The target is the TrkA C-terminal domain-containing protein from Alkalibacterium, possibly just one domain of it.

Target sequence: MLQKKIHQIPKVFEGEVIEFEVSVEPDSDLDGMMARYLRLPYGSKLVKVRRHNNEFIPHQDTVFWSGDELFFTADSGFVSEVKKQLDKLN

Starting binder sequence: DYRILYEIYEREFNRYLPIAEALLREVGGSAESREVLENAKDTFERARARIEEGADPGGIALALRAIRKIKRLVEFLEKEVERLRAQQ

All structures and changes in binding here are computed predictions, not measurements.

## Trial 1: V36I

Q: What does V36I, in the binder's second helix, do to the starting design?

A: Predicted affinity rises sharply, and this becomes the working design. The valine version has no reliable placement on the target, whereas I36 settles against the target's M34 and V63. Isoleucine keeps valine's branched shape and adds a carbon, which may be just enough reach to engage this hydrophobic patch.

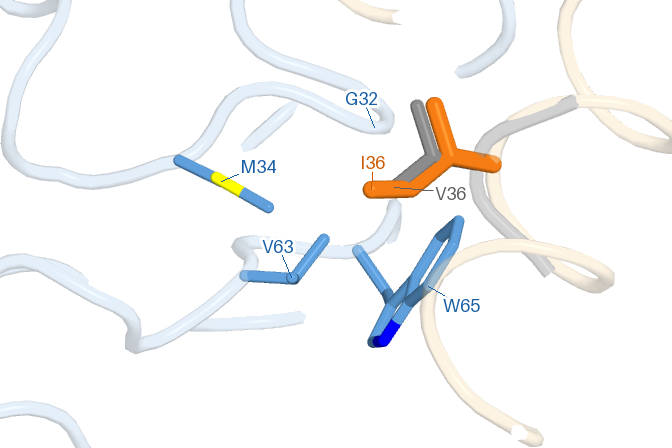
V36I beside target G32, M34, V63 and W65, with the old side chain in gray, the new one in orange and target residues in blue. Dashes in these pictures mark polar contacts in a single prediction; the text counts only contacts that most of the models share.

## Trial 2: R68Y

Q: How does the design respond to R68Y in the third helix?

A: It is a much poorer predicted binder, so R68 stays. The arginine forms a salt bridge with the target's D29, and with tyrosine the binder no longer docks convincingly. A neutral ring cannot pair charges with aspartate, which probably explains the loss.

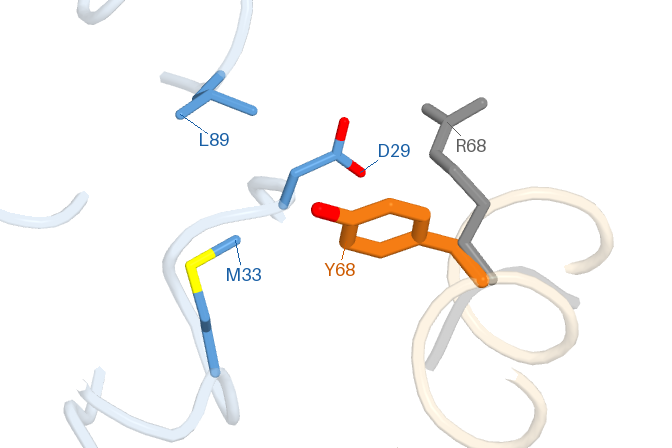
R68Y with target D29, M33 and L89.

## Trial 3: R65L

Q: What about R65L, one turn earlier on that helix?

A: The swap is computed to be highly unfavorable and is dropped. R65 hydrogen-bonds to the backbone of target D27 and lies against S28. With leucine, the binder's position becomes uncertain. A shorter side chain with no hydrogen-bond donor seems poorly equipped to hold this polar loop.

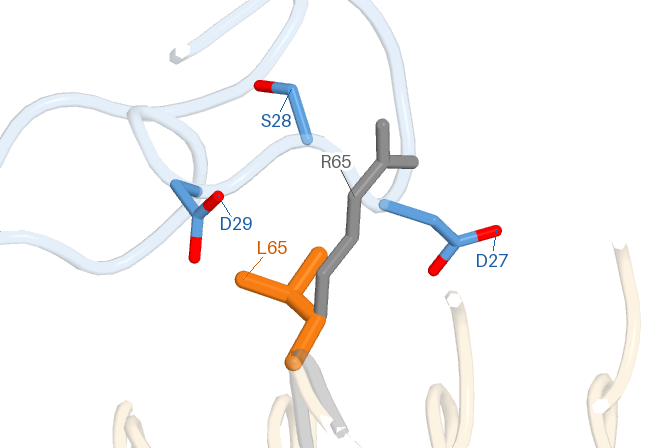
R65L laid onto the earlier design's pose, near target D27, S28 and D29.

## Trial 4: L62R, R68H and R72I

Q: What happens when the third helix takes L62R, R68H and R72I together?

A: Predicted affinity falls steeply, and none is kept. Beforehand, L62 touches the target's D27, R68 pairs with D29, and R72 rests against M33 and Y37. Afterward there is no dependable binding arrangement. Histidine is short and mostly neutral, so losing the salt bridge is one plausible cause, but the three swaps cannot be judged separately.

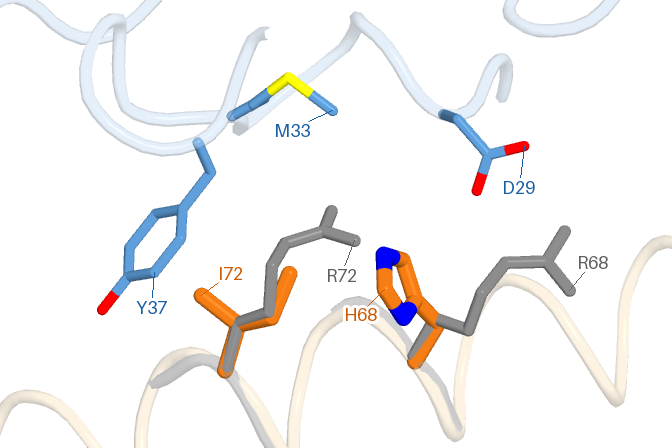
R72I and R68H laid onto the earlier design's pose, near target D29, M33 and Y37.

## Trial 5: R65Y

Q: How does an aromatic side chain fare in the swap R65Y?

A: This variant is expected to be a far weaker binder, and R65 remains. The arginine's backbone hydrogen bond to target D27 and its contact with S28 give way to an unresolved pose. Tyrosine can donate a hydrogen bond, but its rigid, neutral ring apparently cannot stand in for a flexible, charged chain.

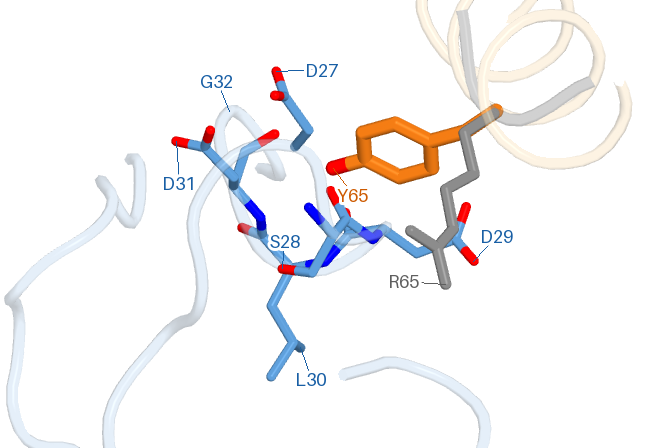
R65Y laid onto the earlier design's pose, beside the target loop from D27 to G32.

## Trial 6: R72Y

Q: What does R72Y do on its own, farther along the third helix?

A: It is far inferior by the score and is discarded. R72 lies along the target's M33 and Y37, neighbors that could in principle suit a ring, yet the tyrosine variant finds no clear way to dock. Arginine may fit because its long stem offers nonpolar contact while its tip stays polar.

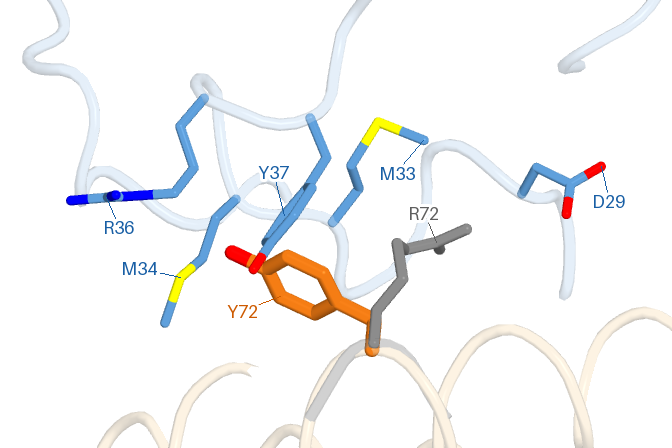
R72Y laid onto the earlier design's pose, near target D29, M33, M34, R36 and Y37.

## Trial 7: D42Q

Q: What is the effect of D42Q in the second helix?

A: The result is a better predicted binder, and Q42 joins the working design. Neither side chain touches the target consistently, so contacts do not explain the gain. Glutamine suits helices better than aspartate, and removing a negative charge might also ease the approach to the target's acidic loop.

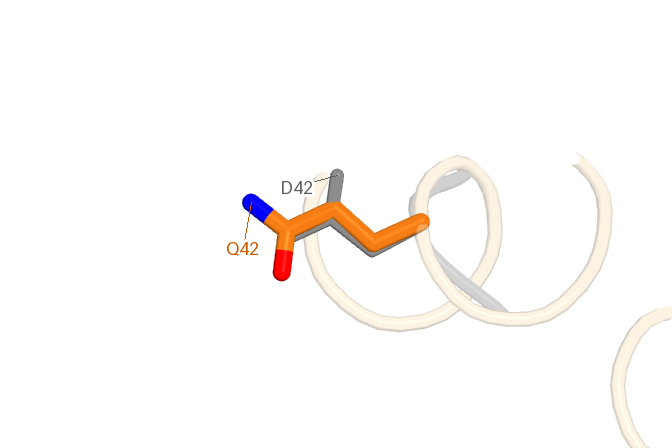
D42Q, with no target residue close enough to draw.

## Trial 8: F76D

Q: Where does F76D, late in the third helix, leave the design?

A: Predicted affinity falls, so F76 is retained. The phenylalanine sits against target M34. Aspartate instead forms a salt bridge with the target's R36 and both hydrogen-bonds to and touches Y37, while the binder's I36 loses its own contact with M34. The new polar interactions seem not to repay the lost hydrophobic cover over that methionine.

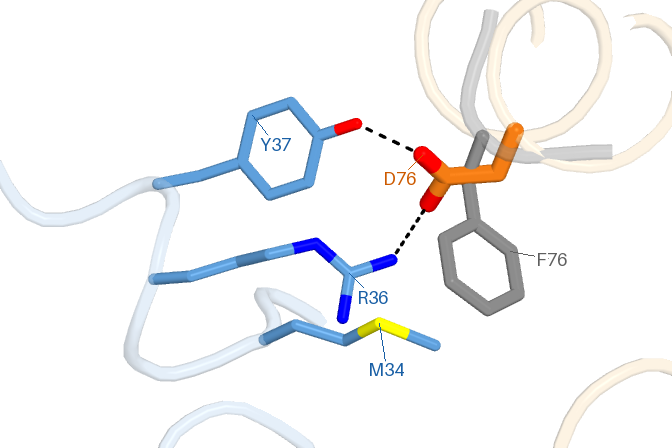
F76D with target M34, R36 and Y37.

## Trial 9: E75L

Q: And the neighboring swap, E75L?

A: It is computed to be strongly unfavorable, and E75 stays. Neither residue makes lasting contact with the target, but the binder shifts. Its N39 no longer rests against target D31, T43 against D27, or R65 against S28. The slipped fit along the loop may account for the loss, though why leucine causes the shift is unclear.

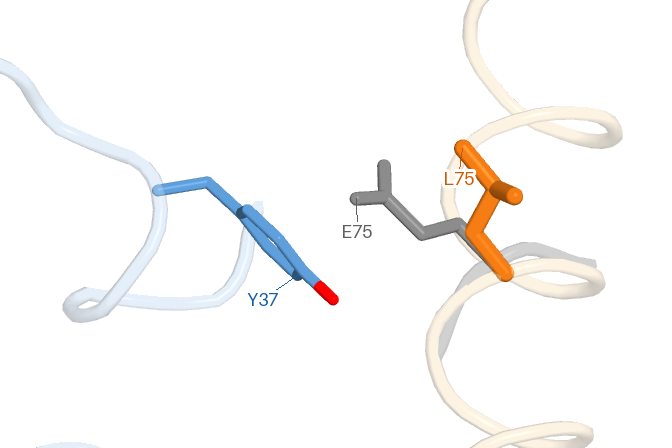
E75L near target Y37.

## Trial 10: E35L

Q: What does the same exchange do in the second helix, as E35L?

A: The design is expected to be a stronger binder, and L35 is carried forward. Both side chains lean on the target's W65, so the partner is unchanged. Leucine probably gives the broad tryptophan ring a better nonpolar surface, without holding a charge against it.

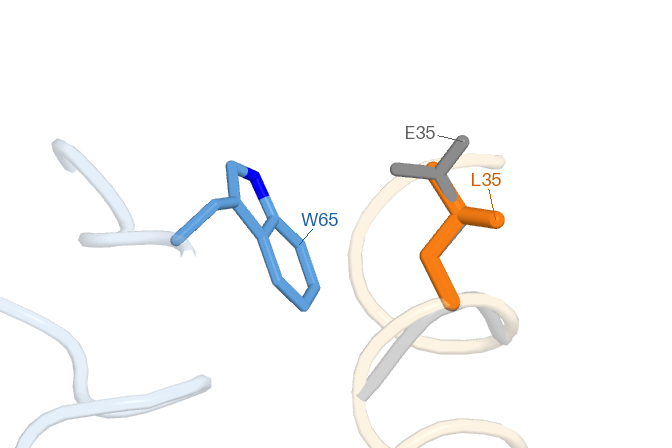
E35L beside target W65.

## Trial 11: R65Q

Q: What comes of R65Q, which puts in a flexible, polar side chain?

A: Predicted affinity drops a long way, and the working design keeps R65. Glutamine touches target D29, but loses arginine's hydrogen bond to the D27 backbone and its contact with S28. Since leucine and tyrosine also fare badly, the site appears to need arginine's combination of reach, hydrogen-bond donors and positive charge.

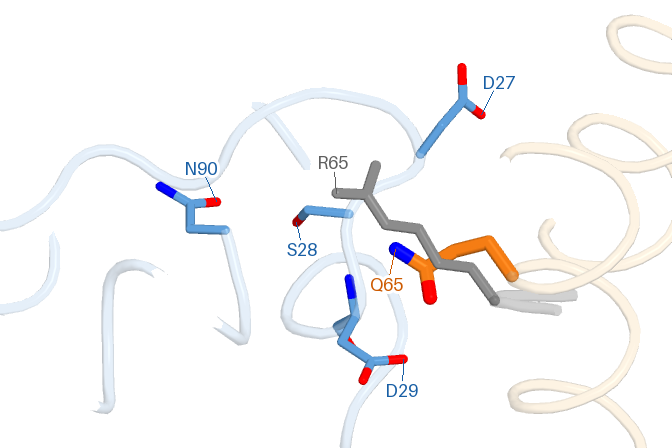
R65Q with target D27, S28, D29 and N90.

## Trial 12: S33E

Q: What follows from adding a negative charge to the second helix with S33E?

A: Predicted affinity is about level, and the swap is not adopted. Neither serine nor glutamate engages the target in a sustained way, which fits a position with little say in the interface.

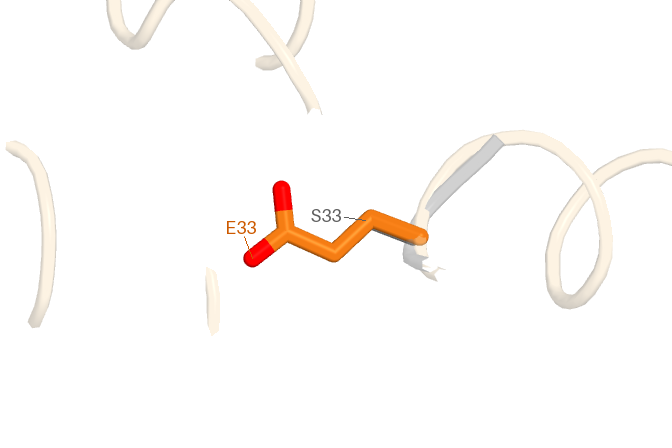
S33E, with no target residue within drawing range.

## Trial 13: Y16L

Q: How does Y16L, in the first helix, compare with the working design?

A: The two are roughly equal by the score, so Y16 stays. The position has no regular target partner before or after. Whatever the ring contributes to the binder's own fold, leucine seems an adequate substitute.

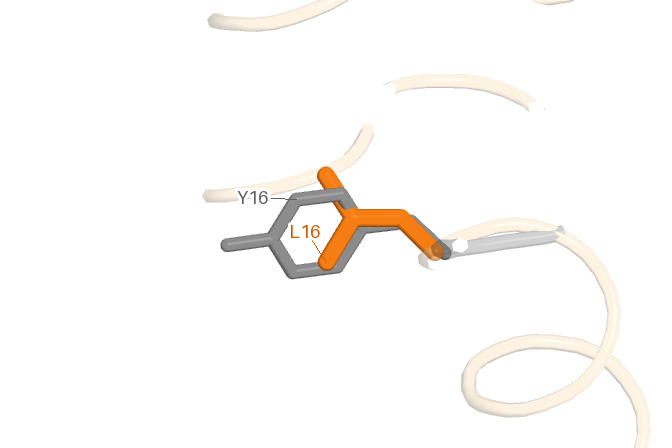
Y16L, with no target residue near enough to show.

## Trial 14: I36M

Q: What happens with a longer, unbranched side chain, I36M?

A: The variant is a far poorer predicted binder, and I36 is kept. In the working design, isoleucine now touches the target's M34, V63 and W65. Methionine retains the first two but misses W65, while the binder's R72 loses both a hydrogen bond to the target's D29 backbone and its contact with M33. Shape seems to matter closely here: valine may be too short, and methionine too long or flexible to seat the helices in the same way.

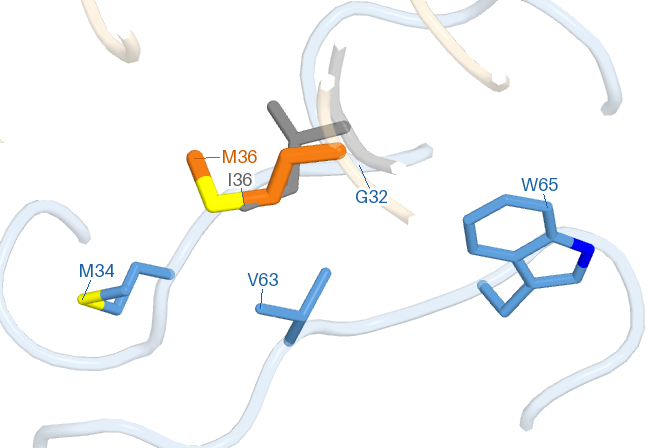
I36M among target G32, M34, V63 and W65.

## Trial 15: R72G

Q: What if R72G removes a side chain altogether?

A: Predicted affinity falls heavily, so R72 stays. Arginine hydrogen-bonds to the backbone of target D29 and lies along M33 and Y37, and glycine maintains none of this. Glycine can also loosen a helix, but tyrosine's poor showing suggests that arginine's particular shape and polar tip matter too.

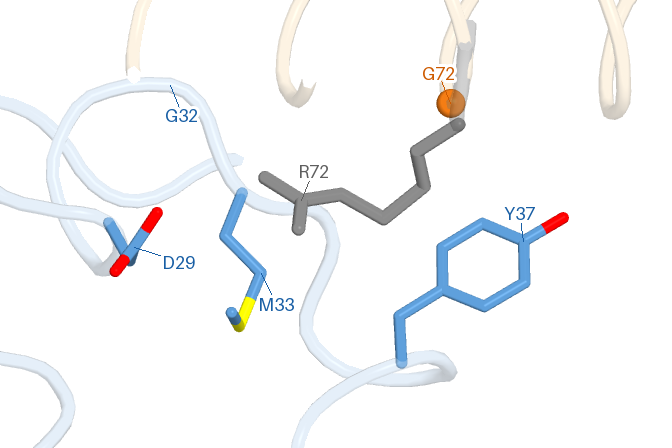
R72G with target D29, G32, M33 and Y37.

## Trial 16: R46Y

Q: How does R46Y play out in the second helix?

A: It is much inferior by the score and is set aside. R46 both touches the target's D27 and forms a salt bridge with it. Tyrosine keeps the touch but not the charge pair. The binder's L62 also loses contact with D27, and R72 with target M33, suggesting that the salt bridge helps position the wider interface.

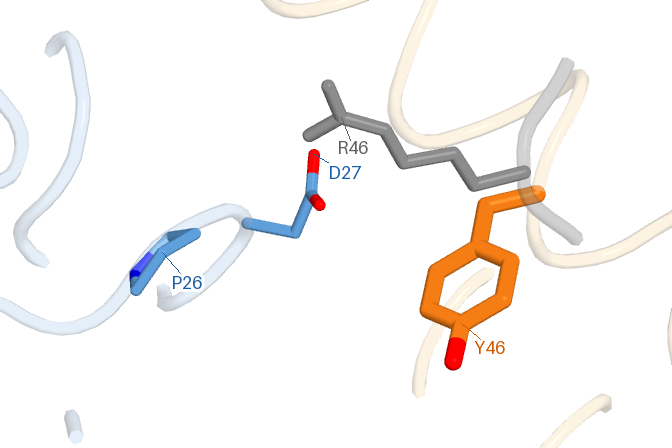
R46Y next to target P26 and D27.

## Trial 17: E32S, N39L and K69S

Q: What is the combined effect of E32S and N39L in the second helix and K69S in the third?

A: The design is expected to be a much weaker binder, and all three are left behind. E32 touches target V63, N39 hydrogen-bonds to D31 and rests against it and W65, and K69 hydrogen-bonds to the backbone at S28 and D31. The variant has no trustworthy pose. Serine is probably too short for either job, and leucine's side chain cannot hydrogen-bond, but each swap's share is unknown.

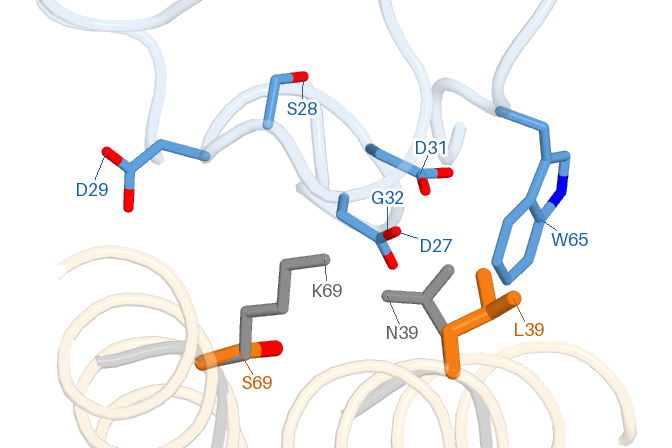
N39L and K69S laid onto the earlier design's pose, near target D27, S28, D29, D31, G32 and W65.

## Trial 18: A31R, A61E and L64E

Q: What is the combined effect of A31R in the second helix and A61E and L64E in the third?

A: The set is computed to be favorable, and all three enter the working design. None of these positions holds a stable contact with the target, before or after, so contacts offer no explanation. Charged side chains may suit the binder's surface better than nonpolar ones, but no single swap can take the credit.

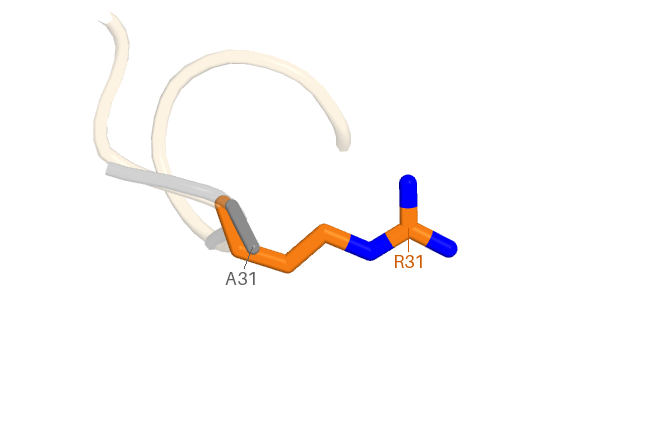
A31R, with no target residue close enough to appear.

## Trial 19: I4R, R34Y and K79G

Q: What results from one swap in each helix, I4R, R34Y and K79G?

A: Predicted affinity is essentially unchanged, and the working design stands. None of the old or new residues reliably meets the target. The binder's F76 gains a contact with target R36, without any evident overall benefit. Each swap may be neutral, or their effects may cancel.

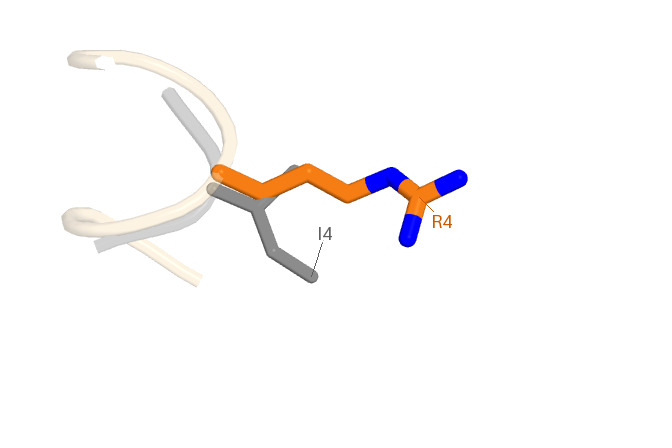
I4R, with no target residue in drawing range.

## The final design

The best design overall comes from trial 18 and carries A31R, E35L, V36I, D42Q, A61E and L64E. It is a far better predicted binder than the start, with a confidently modelled interface built from its second and third helices.

Final binder sequence: DYRILYEIYEREFNRYLPIAEALLREVGGSRESRLILENAKQTFERARARIEEGADPGGIELAERAIRKIKRLVEFLEKEVERLRAQQ

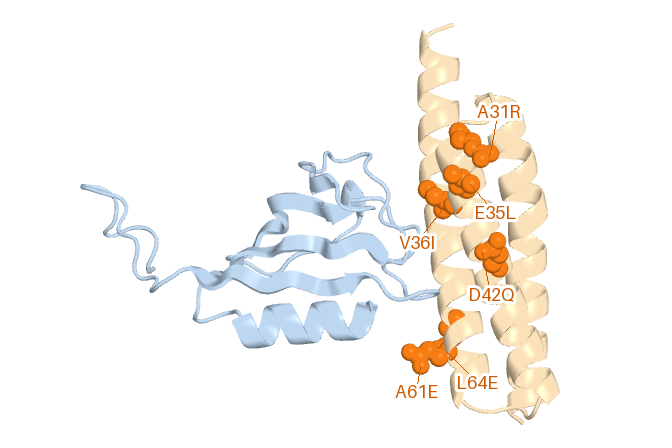
The whole final complex, with the target in pale blue, the binder in pale orange and side chains that differ from the start as orange spheres.

## What this target wants

The predictions favor well-fitted hydrophobic side chains over the target's M34, V63 and W65. Binder position 36 reaches all three, and isoleucine does much better there than valine or methionine. Leucine is preferred to glutamate at 35, against W65, and phenylalanine to aspartate at 76, against M34 and Y37.

Around the target's acidic loop, from D27 to D31, they favor long, positive side chains and hydrogen-bond donors. The binder's R46 pairs with D27, R68 pairs with D29, and R65 holds the D27 backbone. Nearby, R72 lies along target M33 and Y37. Binder N39 and K69 add hydrogen bonds to the loop, L62 touches D27, and E32 touches V63, though these four are only changed in groups. Binder T43, which hydrogen-bonds to D27, is untested.

The predictions argue against replacing any of those four arginines with the neutral residues tried, or trading hydrophobic cover over M34 for polar contacts. Binder positions without target contacts can be tolerant or even offer gains, but E75L cautions that a swap there can still shift the whole modelled interface.